# A minibinder on the surface of a TetR-type protein

The surface covered by this binder was made of several short helices and their connecting loops, with nonpolar side chains, lysines and exposed backbone lying close together and an aspartate contributed from much farther along the chain. It belonged to an HTH tetR-type domain-containing protein, and the binder was a helical miniprotein of 85 residues. Every structure and binding outcome described here came from computation rather than experiment.

Target sequence: MSTSESTAERLIESTRELLWERGYVGTSPKAILERSGAGQGSMYHHFKGKPDLALAAIRRTAEQMRATAEGVLRGPGTPYERIEAYLLRERDVLRGCPVGRLTMDPDVVASDELRAPVDETLDAIRELIAGIVEEGKEQGQFASRLDGEEIAAAILATVQGGYVLARASGSPTAFDAGVRGLLSLLAPR

Starting binder sequence: QNYRYISPELRAELLKDIDEFLDQVDGLSEEEKGWFRDIAISFYRKPGDGSDEEAEDLRAWLKFLSEDDQERGVKFLFKLRRKHQ

Here is the predicted structure of the unmutated complex.
Amino acid sequence: MSTSESTAERLIESTRELLWERGYVGTSPKAILERSGAGQGSMYHHFKGKPDLALAAIRRTAEQMRATAEGVLRGPGTPYERIEAYLLRERDVLRGCPVGRLTMDPDVVASDELRAPVDETLDAIRELIAGIVEEGKEQGQFASRLDGEEIAAAILATVQGGYVLARASGSPTAFDAGVRGLLSLLAPR
Amino acid sequence: QNYRYISPELRAELLKDIDEFLDQVDGLSEEEKGWFRDIAISFYRKPGDGSDEEAEDLRAWLKFLSEDDQERGVKFLFKLRRKHQ
């Protein structure tokens, strides 16, 4: 029932993995076909070109990132505990952010169409975190002088910078240290 | 892997040459033209040795073209890669 949908899904999933591992420029049609096991005719039938397939893959990644963040940030606990759960959730730190290579990819940066889903998902996560910070201020957990938008930006910057430092050192240690440092600054009392 | 940098100006020049080649090829869908452009850019970016093995691998990617157009396509793509060094 889903064999042809299965081929398009294999192409999208393989492209998602390659974009995460190699970025957009580094992802060739040959690599996509080899990873997916799909035939050339199938790829040409389902997608109009590399940008078309990549956009589908980026949107899938963005949806998954958002769903993961929402699941944690809307979970149980106080506003602080939810931000803590987000910062401490299990990540493949050395593999990096699923969209990290795309934010620096010269072809993605030059394409409003490819860049938009990356920007939109990061903005959505930031807005959700900002709301949780403001909720925490209302509950007396965070200082009333804090600005939710600025703290949310700092939280995302810490996670992204943590990926960069971990990659540079070959170890997740810098990521872990950055997250724990931020939690210490945010902790109630 | 050591991929070549493509400035916006170079990309426009490459696409112009690619589209001039595609204008000489009959019977391609817009999807096939799009994939040819992507194959061409990917081939340009990646350094290669010009071997018969490289040419055979490239021809395999061009099987949606007629046999004559496969031959012309391979020659065009090697010329394209050399022209913009």
């Amino acid at each position: 029932m889903s064999t042809s949908e299965s081929t398009a899904e294999r192409l999208i999933e393989s492209t998602r993995e390659l974009l995460w591992e190699r970025g957009y420029v580094g992802t060739s049609p040959k690599a996509i076909l080899e990873r997916s096991g799909a035939g050339q005719g199938s790829m040409y039938h389902h997608f109009k070109g590399k940008p078309d397939l990549a956009l589908a893959a980026i949107r899938r990644t963005a949806e998954q990132m958002r769903a993961t963040a929402e699941g944690v940030l809307r979970g149980p606990g106080t506003p602080y505990e939810r931000i803590e759960a987000y910062l401490l959730r299990e990540r493949d730190v050395l593999r990096g952010c699923p969209v990290g290579r795309l934010t620096m990819d010269p072809d993605v940066v030059a394409s409003d169409e490819l860049r938009a889903p990356v920007d939109e998902t990061l903005d959505a996560i930031r807005e959700l975190i900002a709301g949780i910070v403001e909720e925490g201020k209302e509950q007396g957990q965070f200082a009333s002088r804090l600005d939710g938008e600025e703290i949310a930006a700092a939280i995302l910057a810490t996670v992204q910078g943590g990926y960069v430092l971990a990659r540079a050192s070959g170890s997740p240690t810098a990521f872990d240290a950055g997250v724990r440092g931020l939690l210490s600054l945010l902790a109630p009392r | 892997q050591n991929y070549r940098y493509i400035s916006p100006e170079l990309r426009a020049e490459l696409l112009k040459d690619i589209d001039e080649f595609l204008d000489q090829v009959d019977g391609l869908s817009e999807e096939e033209k799009g994939w040819f452009r992507d194959i061409a850019i990917s081939f340009y970016r990646k350094p290669g040795d010009g071997s018969d093995e490289e040419a055979e691998d490239l021809r395999a990617w061009l099987k949606f073209l007629s046999e004559d157009d496969q031959e012309r396509g391979v020659k065009f793509l090697f010329k394209l890669r050399r022209k913009h060094q």

In the starting model, binder helix 2 laid E31, W35 and D38 along the target's F47–K50 stretch, with W35 also reaching target P29, M43 and Y44. Binder helix 3 and the loop after it covered target K30, L33, Q40 and Y44. Binder Y3 rested on target V25 and G26, while binder R11 and R45 formed salt bridges with target D107. Each design was made from, and compared with, the best one so far, which I call the incumbent.

## Helix 2 beside target K48

Predicted affinity after E31N, in binder helix 2, stood far above that of the starting design. The glutamate had simply leaned against target K48. The asparagine kept that contact and added hydrogen bonds to the backbone of target Y44 and F47. Binder E32 also came to rest on target Y44, and binder I39 on target P29. A short, neutral amide is well suited to pairing with exposed main chain, and it probably let the helix seat more closely. This design became the incumbent.

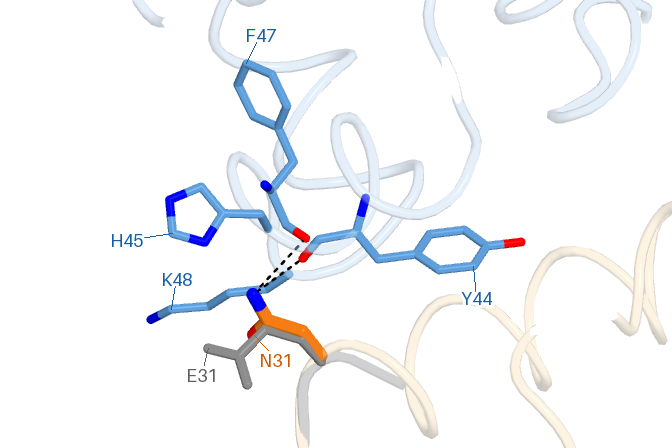
E31N beside target Y44, H45, F47 and K48, with the old side chain in gray, the new one in orange and target residues in blue. Here and below, any dashes link polar atoms that lie close in one sampled model; only those that persist from model to model count as bonds in the text.

The binder was next altered by G34N, one turn along the helix, and its predicted grip on the target tightened. The glycine had only grazed target K48 and G49, whereas the asparagine lay against K48 and hydrogen-bonded to its backbone. Binder D38 lost its contact with target G49, but the new bond apparently outweighed that. N34 was carried forward along with N31.

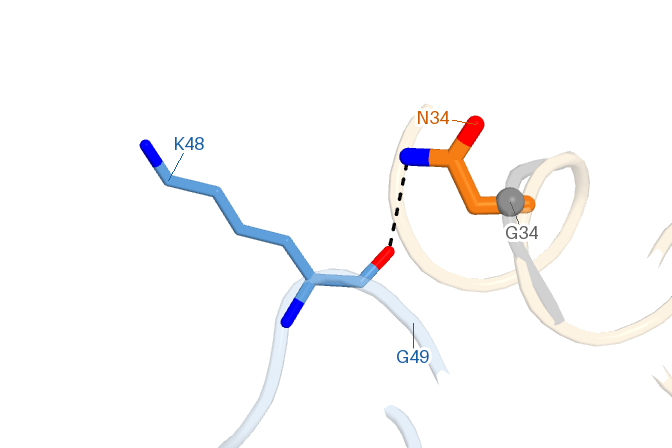
G34N with target K48 and G49.

## The middle of helix 2

W35I amounted to a probable impairment of binding, and a large one. In the incumbent, this helix 2 tryptophan nestled among target P29, M43, Y44, G49, K50 and L53 and hydrogen-bonded to the backbone of target F47. With isoleucine, the binder could not be placed reliably on the target. There were thus no new contacts to read, but a small branched side chain presumably could neither span that surface nor supply the bond.

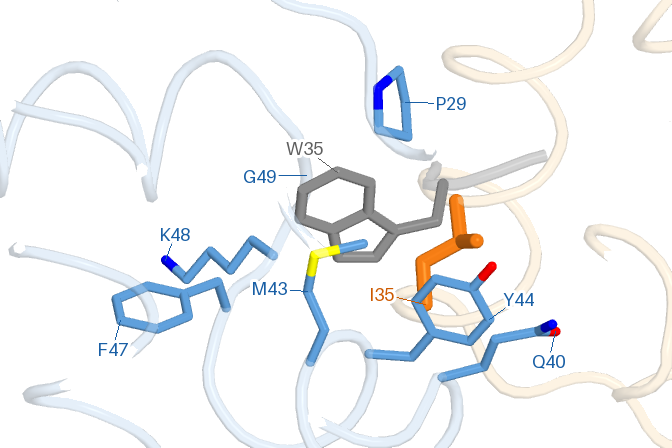
W35I laid onto the incumbent's pose, among target P29, Q40, M43, Y44 and F47–G49.

Modeling suggested that, upon W35Y, the binder lost much of its affinity. The tyrosine kept target Y44 but otherwise turned to L33 and Q40, leaving the F47 backbone unpaired. Binder N31 and D38 made new contacts with target Y44, yet N31 let go of target F47 and K48, and binder R11 lost its salt bridge to target D107. It seemed that an aromatic ring alone could not stand in for the shape of the indole and the placement of its NH.

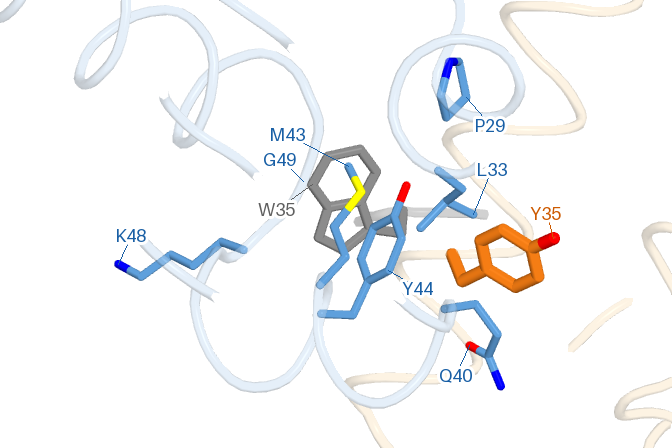
W35Y with target P29, L33, Q40, M43, Y44, K48 and G49.

With W35L, the binder was expected to bind far worse. Leucine reached only target Q40 and Y44 and had no hydrogen bond to F47. The binder shifted on the surface, and although its W61 picked up target P29, its N31 came away from target F47 and K48 and its E32 from Y44. I took this to mean that the tryptophan also held its neighbors in register.

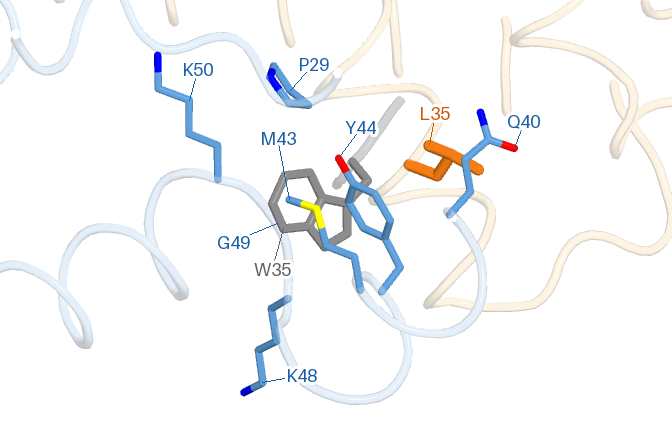
W35L with target P29, Q40, M43, Y44 and K48–K50.

Computed affinity after D38L, a turn farther along helix 2, fell far below the incumbent's. The aspartate had lain against target K50 and hydrogen-bonded to its backbone, while the leucine design gave no trustworthy bound arrangement. Leucine has neither a side-chain acceptor nor a negative charge, so it was probably a poor partner for a lysine and its exposed main chain.

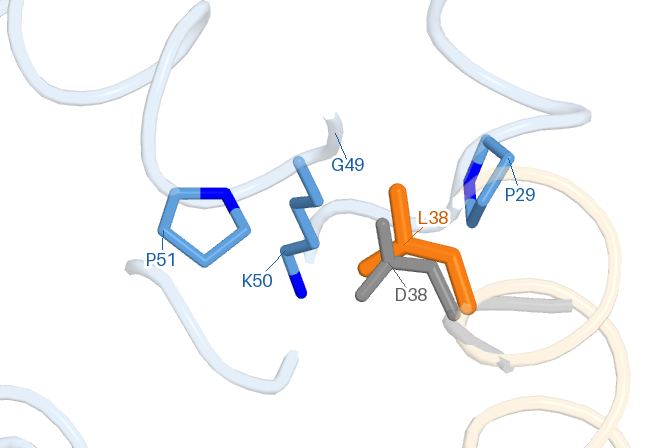
D38L superimposed on the incumbent's pose, near target P29, G49, K50 and P51.

## Helix 4 and the contact faces of helices 2 and 3

The binder was altered by G73A, in helix 4, and its modeled grip loosened greatly. The glycine had made no consistent contact with the target, and the alanine design could not be positioned with any certainty, so the contacts did not explain the result. One possibility is that the added methyl group disturbed the binder's own packing.

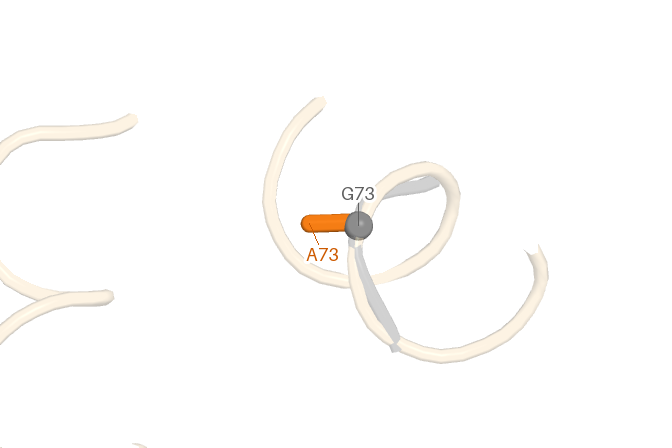
G73A laid onto the incumbent's pose, with no target residue near enough to be drawn.

For W35N, back in helix 2, the prediction was a severe impairment. No dependable complex emerged to replace the one in which the tryptophan had reached from target P29 across to L53. Asparagine can donate a hydrogen bond, as the indole does, but it likely lacked the reach and nonpolar area for this site.

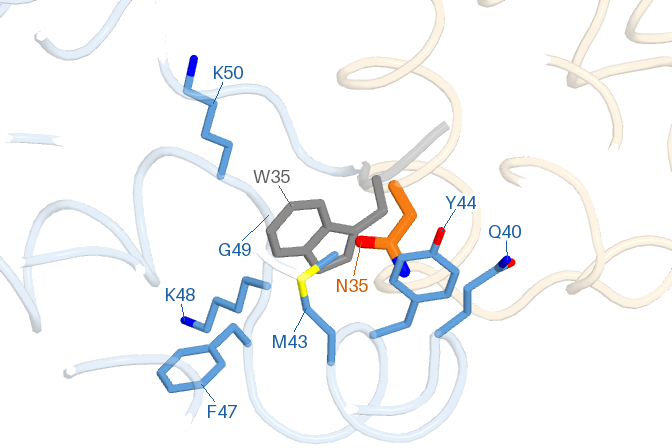
W35N overlaid on the incumbent's pose, with target Q40, M43, Y44 and F47–K50.

Modeling indicated that, upon W61K in helix 3, the binder lost a great deal of affinity. The tryptophan had rested on target K30, L33, E34 and Q40, and with lysine the binding mode was left uncertain. I suspected the added positive charge, which would have sat near target K30 and might have competed with it for binder D57.

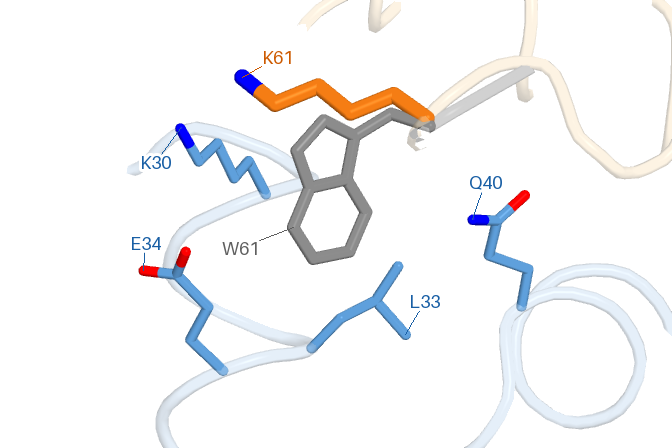
W61K placed on the incumbent's pose, beside target K30, L33, E34 and Q40.

## Helix 2 from target K50 to D107

With D38S, the binder was predicted to bind worse. Like the aspartate, serine touched target K50 and hydrogen-bonded to its backbone, so the contacts alone did not account for the drop. The likeliest cost was the loss of a negative charge beside the lysine.

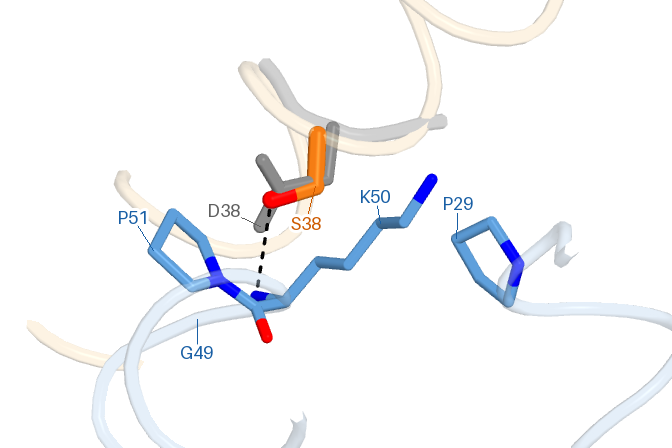
D38S with target P29, G49, K50 and P51.

Predicted affinity after R45K, farther down helix 2, stood far below that of the incumbent. The arginine had both lain on target V25 and paired with target D107, and lysine kept only the salt bridge. Binder R11 also lost its own bridge to D107, and binder W35 its contact with target L53. Positive charge was apparently not enough without arginine's length and flat guanidinium group.

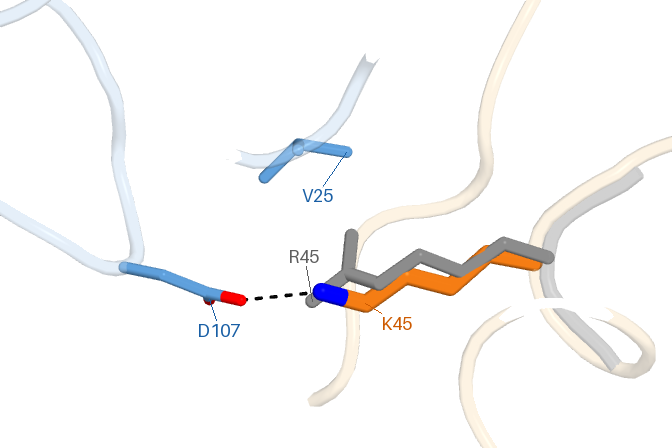
R45K with target V25 and D107.

The binder was altered by D38E, and its computed hold on the target weakened. Glutamate still lay against target K50 but no longer bonded to its backbone, probably because the extra methylene carried the carboxylate too far. This suggested a consistent reading of binder position 38: serine kept the bond, glutamate kept the charge, and both fell short of aspartate, while leucine kept neither and fared worst.

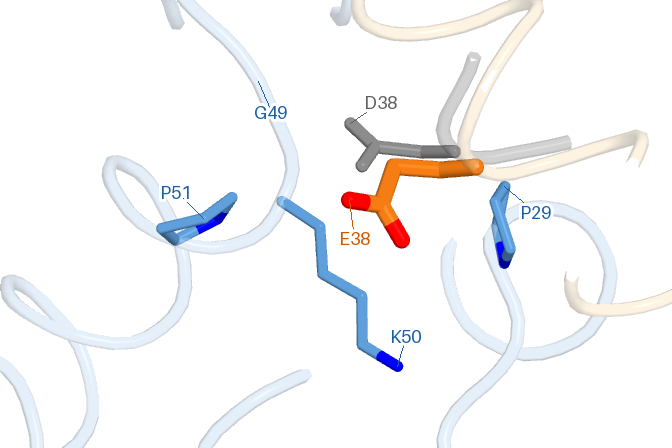
D38E with target P29, G49, K50 and P51.

## Helix 2 over target P29

W35T was a probable impairment, by a wide margin. The model offered no convincing placement for the binder, and hence nothing to replace the tryptophan's broad packing or its bond to target F47. Threonine is short and branched, and its hydroxyl presumably could not make up for the missing rings.

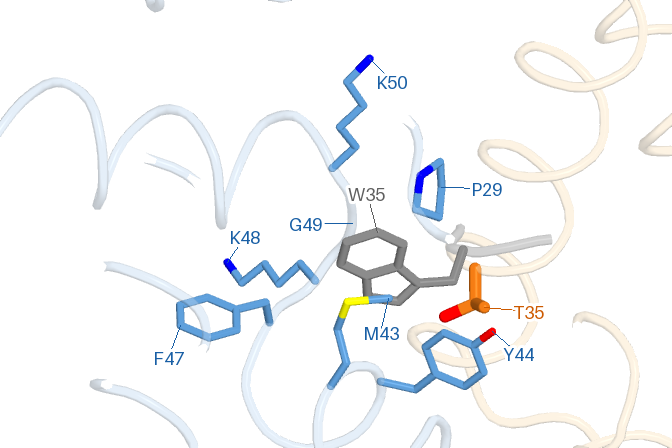
W35T laid onto the incumbent's pose, among target P29, M43, Y44 and F47–K50.

Upon S42I, modeling suggested, the binder's affinity dropped sharply. This helix 2 serine had only brushed target S28 and P29. Isoleucine additionally skimmed target V25, T27 and K50 without settling against any of them, while binder W35 lost target L53 and binder I39 lost target P29. The bulkier side chain may have acted as a wedge under the helix.

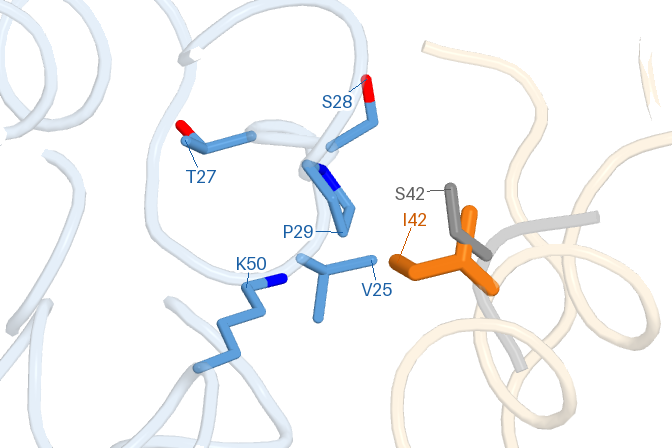
S42I with target V25, T27, S28, P29 and K50.

## The flanks at target K48 and K30

With N34K in helix 2, the binder was expected to bind much worse. Lysine still touched target K48 but lost the asparagine's hydrogen bond to its backbone, and binder N31 lost its bond to target F47. Repulsion between the two lysines may have added to the cost.

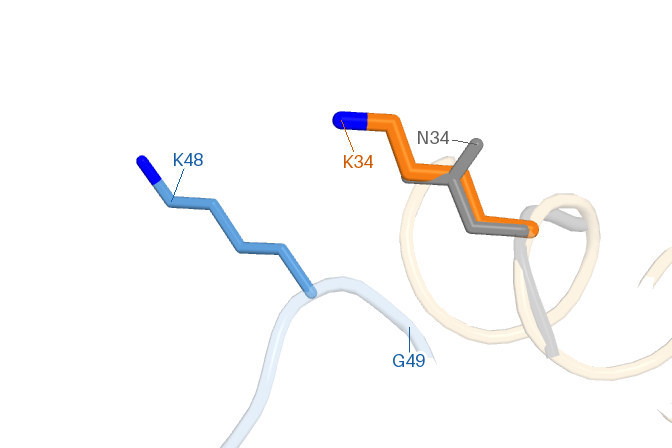
N34K with target K48 and G49.

Modeled affinity after N34D lay far below the incumbent's. Although nearly the same shape as asparagine, the aspartate made no backbone bond and only glancing contact with target K48. A new contact between binder W35 and that lysine did not compensate. I inferred that the asparagine had been donating to a backbone carbonyl, which a charged carboxylate cannot do.

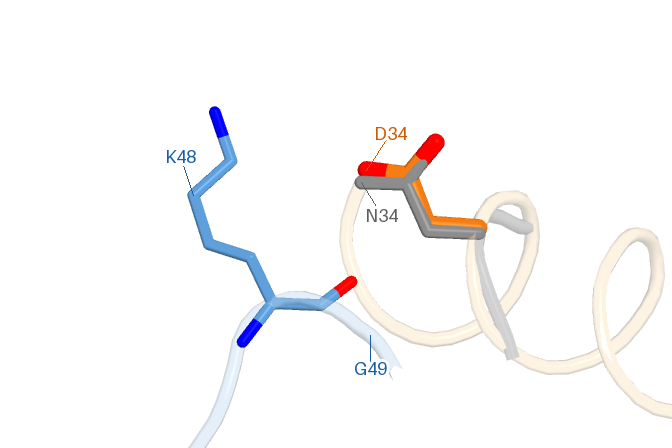
N34D with target K48 and G49.

The binder was altered by W61Q, in helix 3, and its predicted grip tightened. Glutamine gave up the tryptophan's packing against target L33, E34 and Q40, but stayed on K30 and made a backbone hydrogen bond with Q40. Binder F64 gained a backbone hydrogen bond with target Q40 too, and binder D57 settled against target K30. A slimmer, neutral residue probably let this flank draw closer without the charge that lysine had brought. The mutation was kept.

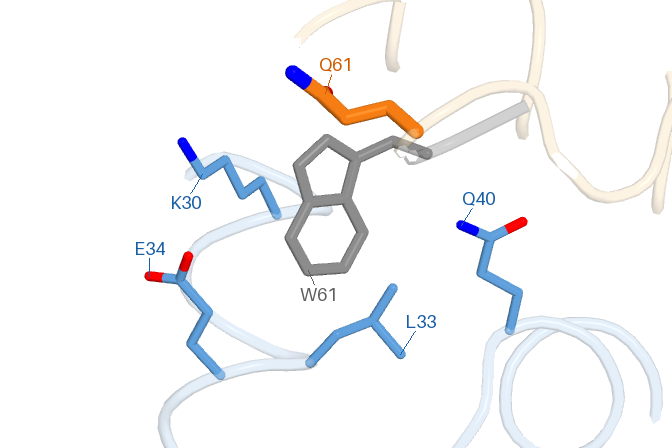
W61Q with target K30, L33, E34 and Q40.

## The interface as a whole

The best design overall carried E31N, G34N and W61Q. It was predicted to bind far better than the starting design, and its interface was modeled with confidence.

Final binder sequence: QNYRYISPELRAELLKDIDEFLDQVDGLSENEKNWFRDIAISFYRKPGDGSDEEAEDLRAQLKFLSEDDQERGVKFLFKLRRKHQ

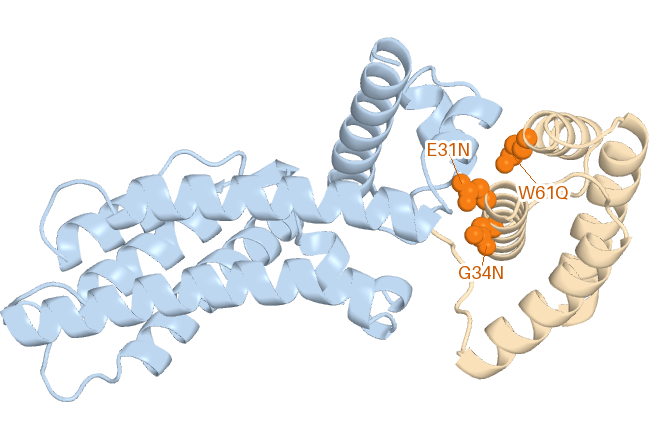
The whole final complex, with the target in pale blue, the binder in pale orange and the side chains that differ from the start (N31, N34 and Q61) as orange spheres.

The predictions favored a binder with one large anchor surrounded by short polar side chains that paired with the target's backbone. The anchor was binder W35, for which isoleucine, tyrosine, leucine, asparagine and threonine were all much poorer substitutes. Around it they favored asparagine at binder positions 31 and 34, bonded to the main chain of target Y44, F47 and K48, and aspartate at 38, against target K50. Farther out, they preferred arginine at binder 45, for target V25 and D107, and glutamine at 61, for target K30 and Q40. Binder Y3, R11, E32, I39, D57, A60 and F64 also made contacts, but were never varied.

The predictions argued against lysine at binder positions 34 and 61, both near target lysines, and against added bulk at S42 or G73, although only one replacement was tried at each of those two. They also disfavored the seemingly conservative swaps N34D, D38E and R45K, which suggests that on this surface a complementary charge is no substitute for the reach and hydrogen-bonding geometry of the side chain.